The target is a YolD-like family protein from Paenibacillaceae.

Target sequence: MEELGNQLFEAREEGAEIFLTVWGMDEQVRGRISNMDPRTRLVHVECDGDTLKVPYLDIMNVESPRD

Starting nanobody, numbered sequentially along the chain: QVQLQESGGGLVQAGGSLRLSCAASGGTISRYQMAWFRQAPGKAREFAAGISRNGDITDYEDSVKGRFTISRDNAKNTMYLQMNSLKPEDTAVYYCAAVFTALSSIALRDDEYDYWGKGTQVTVSS

Predicted structure:
């Protein structure tokens, strides 16, 4: 679980496209992390030409597209 | 980018009713959680009502519960605020707001919303 936070941080720093598994969503979110806001505890994910705000605590897993 | 425009504001006597509309362009509202905020003269902009993407969940500030009804018509790309039993204390500029979010609950803070209309004045006279 500590590793998830590190994975998110590294994905943001690299500009990597990722898949997120988010609690309460039927499908994974595909996009790039543009911000991790500690004040709001929201992760900003660029997808579909818009910015999706995802509660950090609802992110259950992060994957690269190939793995 | 979605753009929002409010309409329906105006002057009304206490006890009257108004219906505000928030029309969207440049995007579909079906992906957004939406809300109405209001700002009375000399006060901070405050949450009044919010609605989930599909309309299943709504939330209201305590002072408007039972008098205001938020709704949305995703097919017409428009959100509404029906305001009944208006009081002078309801006098404010009303703003519609939207955010693309995975939150399941209604966001209550203005800094949680990314897209804003220009506002519409509602004035309730005694």

All structures and changes in binding described here are predicted by computation rather than measured.

## Variant 1: Phe100Ile

Relative to the starting design, Phe100Ile makes the predicted interaction with the target much weaker. The binder's Phe100, in CDR3, rests against target residues Cys47, Asp50, Thr51 and Leu52, while its backbone hydrogen-bonds to the backbone of target Lys53. With isoleucine there, no reliable pose emerges. Both side chains are hydrophobic, but a small, branched one probably cannot cover this patch as a flat ring does. The starting design remains the incumbent, the best so far.

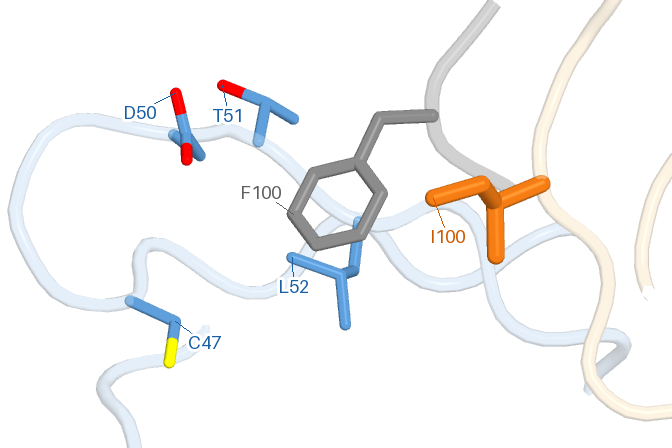
Phe100Ile beside target Cys47, Asp50, Thr51 and Leu52, with the old side chain in gray, the new one in orange and target residues in blue. In every panel, a dashed line is a polar contact in that particular model; the text goes by what most predictions agree on, which may be fewer bonds.

## Variant 2: Tyr115Phe

Tyr115Phe weakens predicted binding. The binder's Tyr115, also in CDR3, hydrogen-bonds to target Asp50. Phenylalanine keeps the ring but lacks the hydroxyl, and the variant's placement on the target becomes uncertain. The hydroxyl is probably what matters, as a good donor for a carboxylate. Tyr115 stays.

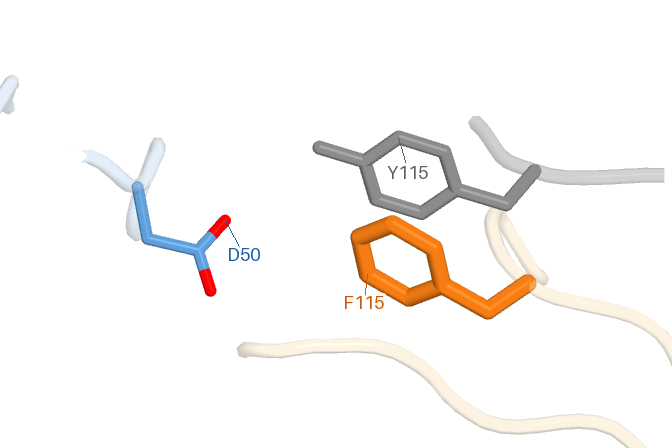
Tyr115Phe near target Asp50.

## Variant 3: Arg31Tyr

The binder with Arg31Tyr is predicted to be a weaker hit than the incumbent. Arg31, in CDR1, forms a salt bridge with target Asp50. Tyrosine can donate a hydrogen bond but brings no positive charge, a likely drawback beside an acidic residue. The variant has no dependable pose to confirm this, and it is dropped.

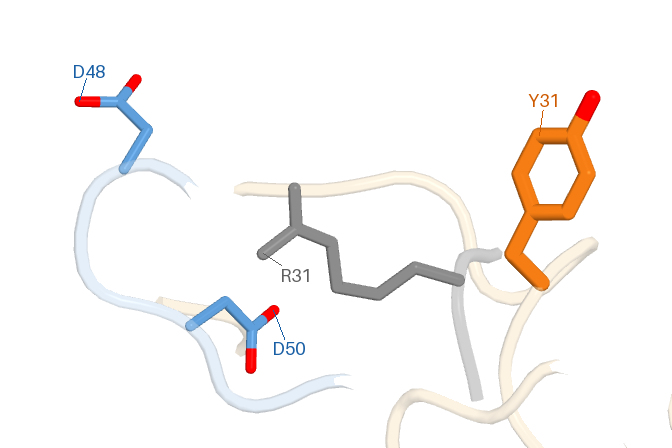
Arg31Tyr near target Asp48 and Asp50.

## Variant 4: Tyr32Trp

The Tyr32Trp variant looks like a far worse binder in the predictions. Tyr32, its CDR1 position next to Arg31, is another hydrogen-bond partner for target Asp50. With tryptophan, the complex cannot be modelled with confidence. The indole has a donor of its own, but it is bulkier and holds that donor in a different place, so it may fit poorly. Tyr32 is retained.

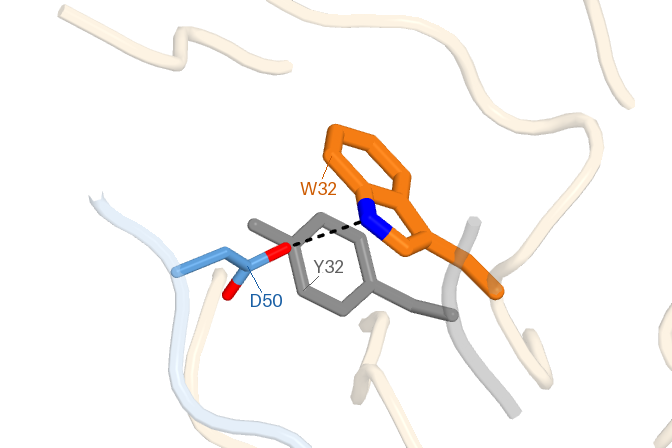
Tyr32Trp near target Asp50.

## Variant 5: Phe100Trp

Phe100Trp brings a gain in predicted affinity. Tryptophan lies against the same target residues as phenylalanine, Cys47, Asp50, Thr51 and Leu52, and preserves the backbone hydrogen bond to target Lys53. Nearby, the binder's Tyr32 now also packs against Asp50. The wider ring system plausibly covers the same patch more fully. This variant becomes the incumbent.

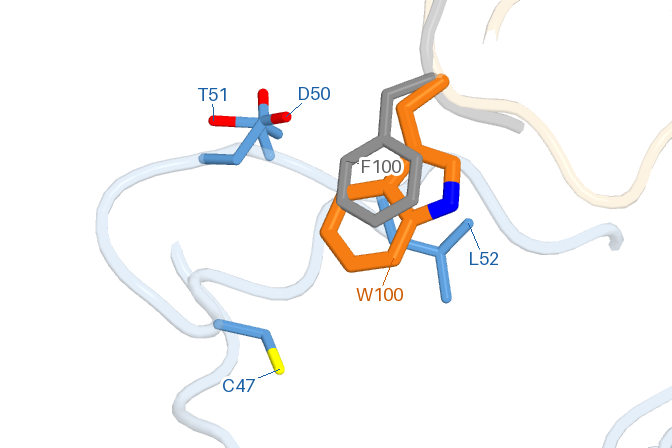
Phe100Trp beside target Cys47, Asp50, Thr51 and Leu52.

## Variant 6: Thr28Ser/Ala102Leu

With Thr28Ser/Ala102Leu, predicted binding is stronger than the incumbent's. Position 28, in CDR1, has no lasting contact with the target as either residue. In CDR3, Ala102 touches target Val54 and pairs its backbone with that of target Lys53. Leucine keeps both interactions and also reaches the target's hydrophobic Met25 and Leu52.

Elsewhere, binder Arg31 adds a salt bridge to target Asp48, binder Thr101 packs against target Lys53, and binder Leu103 meets target Leu42. The contacts suggest better hydrophobic filling at 102, but neither mutation is tested alone, so the gain belongs to the pair. Both are carried forward.

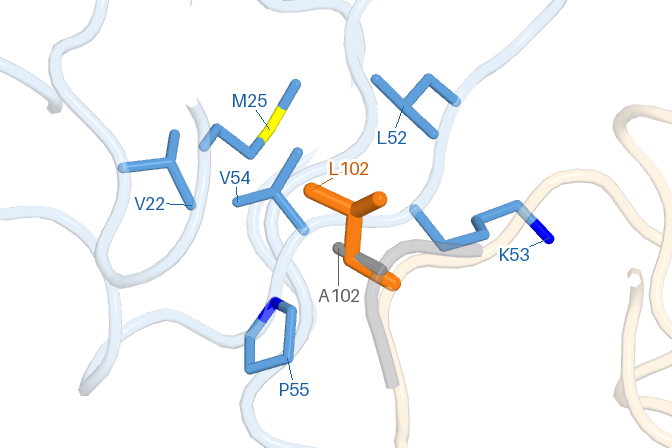
Ala102Leu among target Val22, Met25, Leu52, Lys53, Val54 and Pro55.

## Variant 7: Trp100Arg

Compared with the incumbent, Trp100Arg makes the modelled interaction weaker. Arginine forms a salt bridge with target Asp50 and keeps the Leu52 contact and the backbone bond to Lys53, but gives up the ring's packing on Cys47, Asp50 and Thr51. The binder's Arg109 comes to touch target Arg39, while its Arg31 loses the salt bridges to Asp48 and Asp50. The new arginine seems to take over an existing charge pairing at the cost of aromatic packing. Trp100 stays.

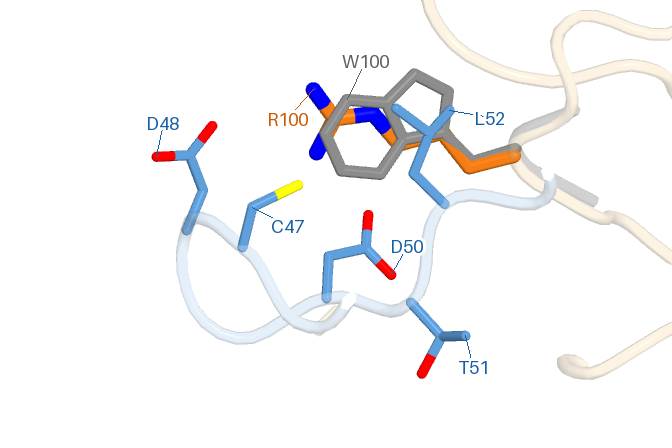
Trp100Arg beside target Cys47, Asp48, Asp50, Thr51 and Leu52.

## Variant 8: Asp114Trp

Asp114Trp sharply weakens predicted binding. The binder's Asp114, in CDR3, makes a salt bridge with target Lys53, and the tryptophan variant settles into no trustworthy pose. The mutation removes the negative charge and adds considerable bulk, and either could contribute. The incumbent is unchanged.

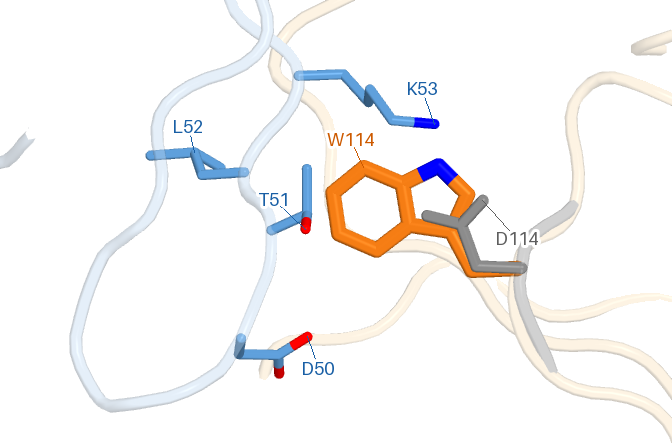
Asp114Trp near target Asp50, Thr51, Leu52 and Lys53, with the variant laid onto the earlier design's pose.

## Variant 9: Trp100Ser

The binder with Trp100Ser is a much weaker predicted hit. Serine is too small to replace the ring's packing across target Cys47, Asp50, Thr51 and Leu52, and no convincing complex is found. Serine could in principle still make the backbone bond to target Lys53, which suggests that this bond needs a substantial side chain to support it. The mutation is discarded.

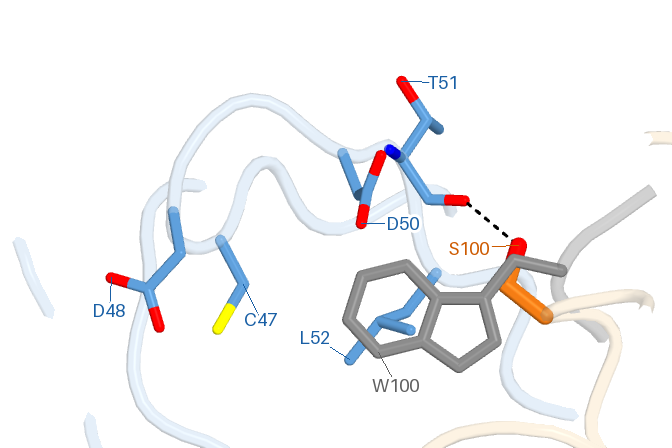
Trp100Ser beside target Cys47, Asp48, Asp50, Thr51 and Leu52.

## Variant 10: Glu112Asp

The Glu112Asp variant looks like a better binder than the incumbent in the predictions. Glu112, in CDR3, only grazes target Thr40, Leu42 and Lys53. Aspartate instead forms a salt bridge with Arg39, in a target loop, and the binder's Arg109 also packs against that residue. The charge is the same, so the benefit probably comes from where the shorter side chain holds its carboxylate. Asp112 joins the incumbent.

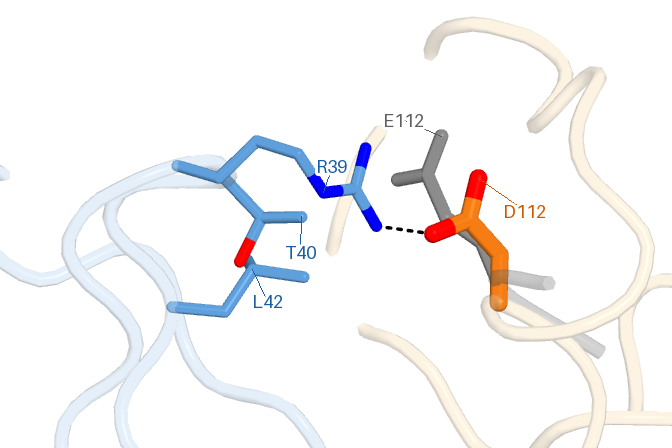
Glu112Asp near target Arg39, Thr40 and Leu42.

## Variant 11: Asp114Ile

Asp114Ile gives a loss in predicted affinity. Isoleucine packs against target Thr51 and Lys53, but the salt bridge to Lys53 is gone, as is the packing of binder Thr101 on that lysine. Nonpolar contact appears to be a poor substitute for the charge pair, in keeping with the tryptophan result here. Asp114 stays.

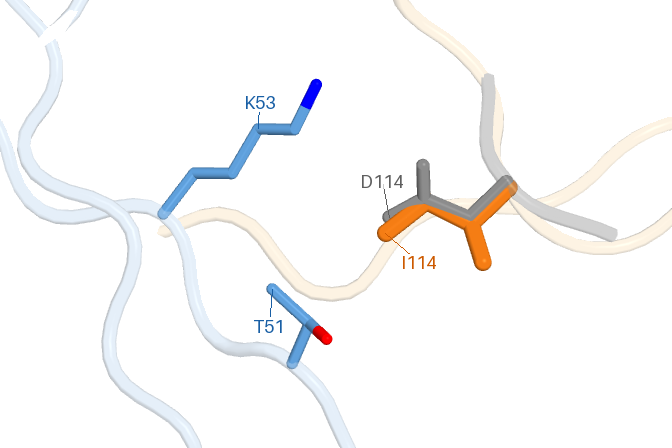
Asp114Ile beside target Thr51 and Lys53.

## Variant 12: Trp100Arg with Asp112 in place

When Trp100Arg is applied to the current incumbent, predicted binding is again weaker. This time arginine forms salt bridges with both target Asp48 and Asp50, and still has the Leu52 contact and the backbone bond to Lys53. However, the ring's broad packing disappears, binder Arg31 loses Asp50, and binder Thr101 no longer packs on Lys53. Even well-paired charge seems to be worth less here than an aromatic face, and Trp100 is kept.

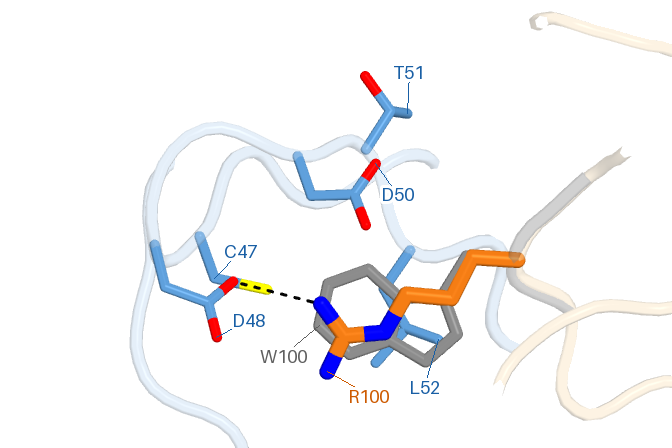
Trp100Arg in the Asp112 background, beside target Cys47, Asp48, Asp50, Thr51 and Leu52.

## Variant 13: Ala107Leu/Leu108Ala

Ala107Leu/Leu108Ala makes the predicted interaction neither appreciably stronger nor weaker. Neither original CDR3 residue has a persistent contact with the target. The new Leu107 reaches target Leu42, while Ala108 remains out of contact. The added packing may be worth little, or the two mutations may offset each other. Neither is adopted.

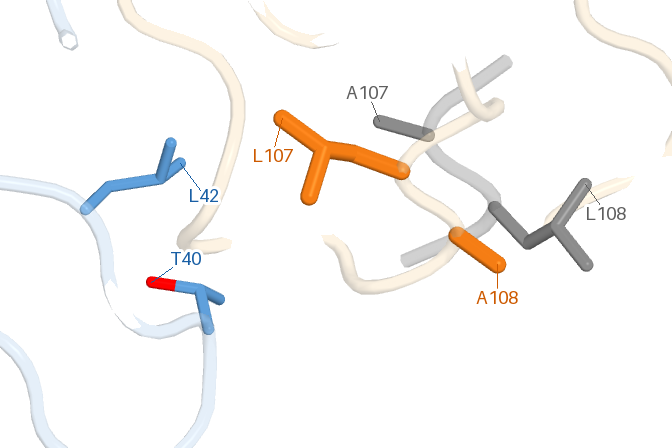
Ala107Leu/Leu108Ala near target Thr40 and Leu42.

## Variant 14: Leu103Gly

Leu103Gly leaves predicted binding about the same. The binder's Leu103, in CDR3, sits against target Leu42 and Pro55, whereas glycine just brushes Lys53 and Pro55. Removing the whole side chain has little effect, so this packing probably contributes less than its appearance suggests. With no gain on offer, the incumbent keeps Leu103.

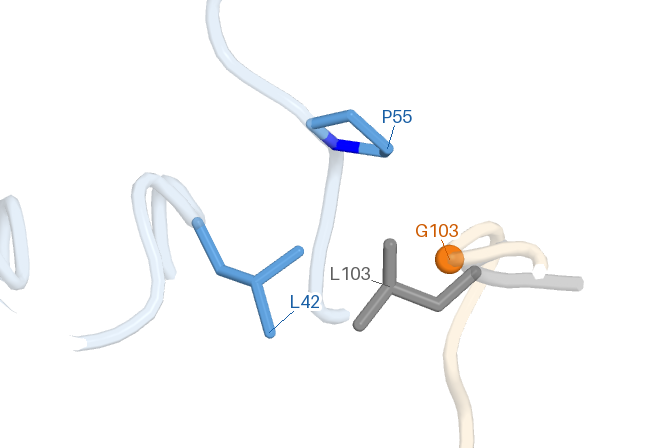
Leu103Gly beside target Leu42 and Pro55.

## Variant 15: Arg31Lys/Asp114Glu

The binder with Arg31Lys/Asp114Glu is predicted to be a far weaker hit. Both mutations conserve charge, and both salt bridges survive: binder Lys31 pairs with target Asp50, and binder Glu114 with target Lys53. The contacts therefore do not explain the drop. Side-chain length and hydrogen-bond geometry may matter, but the loss cannot be assigned to either position. Both mutations are dropped.

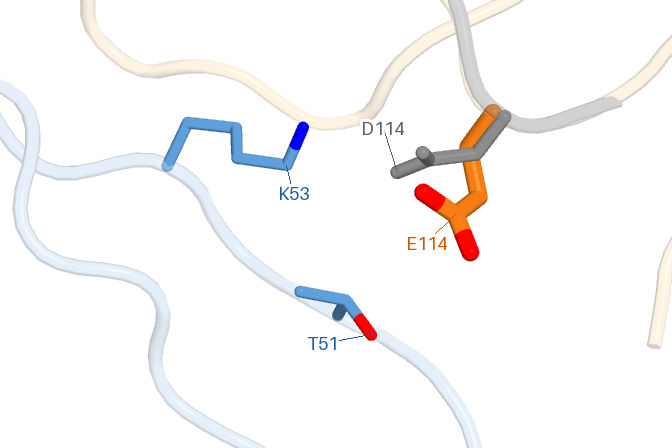
Asp114Glu beside target Thr51 and Lys53.

## Variant 16: Thr101Leu

The Thr101Leu variant looks like a much worse binder in the predictions. The binder's Thr101, between Trp100 and Leu102 in CDR3, packs against target Lys53. Leucine does so too and adds target Leu42, so lost packing is no explanation. Threonine is smaller and has a hydroxyl, and in the starting design it hydrogen-bonds to the Lys53 backbone. Its size or polarity may help seat this stretch of the loop. Thr101 stays.

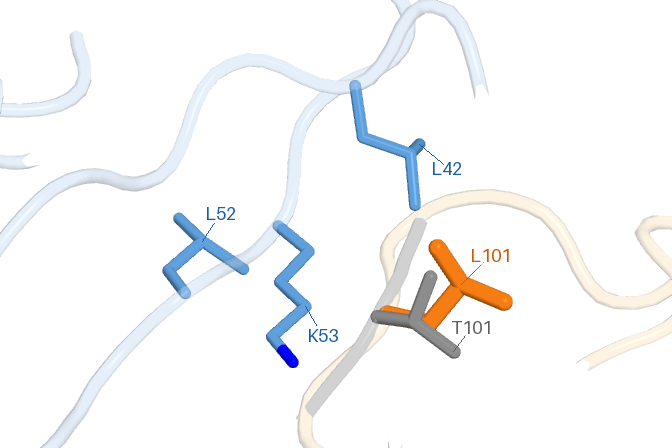
Thr101Leu beside target Leu42, Leu52 and Lys53.

## Variant 17: Thr101Arg

Thr101Arg results in a loss of predicted affinity. Where threonine packs on target Lys53, arginine makes only glancing contact with Leu42 and Lys53, and it brings a positive charge toward the lysine. Since leucine and arginine both fall short despite their different chemistry, the position probably suits a compact residue. The incumbent stands.

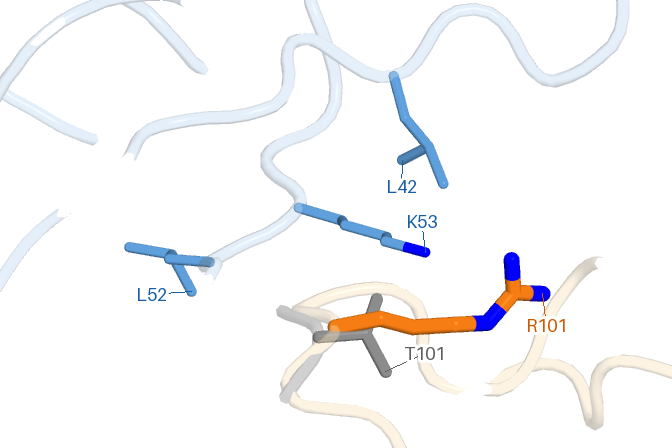
Thr101Arg beside target Leu42, Leu52 and Lys53.

## What the target wants

The best design overall carries Thr28Ser/Phe100Trp/Ala102Leu/Glu112Asp. It is predicted to bind far better than the starting nanobody, and its interface is modelled with confidence.

Its sequence: QVQLQESGGGLVQAGGSLRLSCAASGGSISRYQMAWFRQAPGKAREFAAGISRNGDITDYEDSVKGRFTISRDNAKNTMYLQMNSLKPEDTAVYYCAAVWTLLSSIALRDDDYDYWGKGTQVTVSS

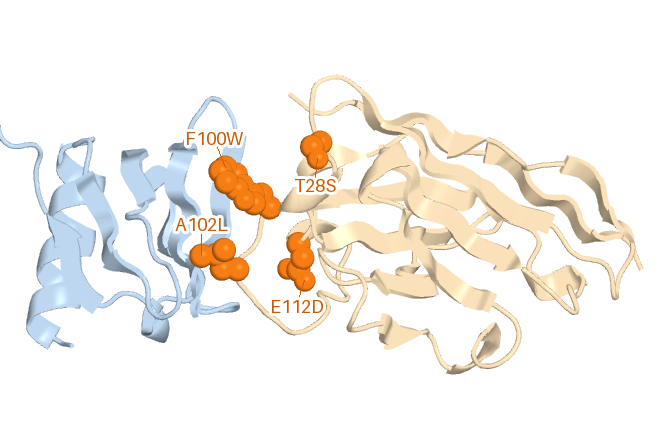
The whole final complex, with the target in pale blue, the binder in pale orange and the side chains that differ from the start as orange spheres.

The predictions favor a CDR3 that lies along the target strand containing Leu52, Lys53 and Val54, with binder positions 100 and 102 making backbone hydrogen bonds to Lys53. Position 100 does best with a large aromatic, tryptophan ahead of phenylalanine, and worse with isoleucine, serine or arginine. Position 101 prefers compact threonine to leucine or arginine. Leucine at 102 suits the hydrophobic surface of target Leu52 and Val54, though its benefit is seen only together with Ser28.

Around this core, the predictions favor specific polar partners. Target Asp50 is best served by the binder's Arg31, Tyr32 and Tyr115, and target Lys53 by binder Asp114. Target Arg39 pairs with binder Asp112, which outperforms glutamate, and in the final model also with binder Asp111, a position not varied here. Binder positions 103, 107 and 108 appear more forgiving, at least for the substitutions tried.

The changes to avoid, as far as the predictions go, are trading the ring at 100 for a charge, removing the hydroxyl at 115, putting tryptophan at 32, and replacing the charges at 31 or 114 with neutral side chains. Even swapping those two together for like-charged residues is costly in the models, so an intact salt bridge is no guarantee that predicted affinity is preserved.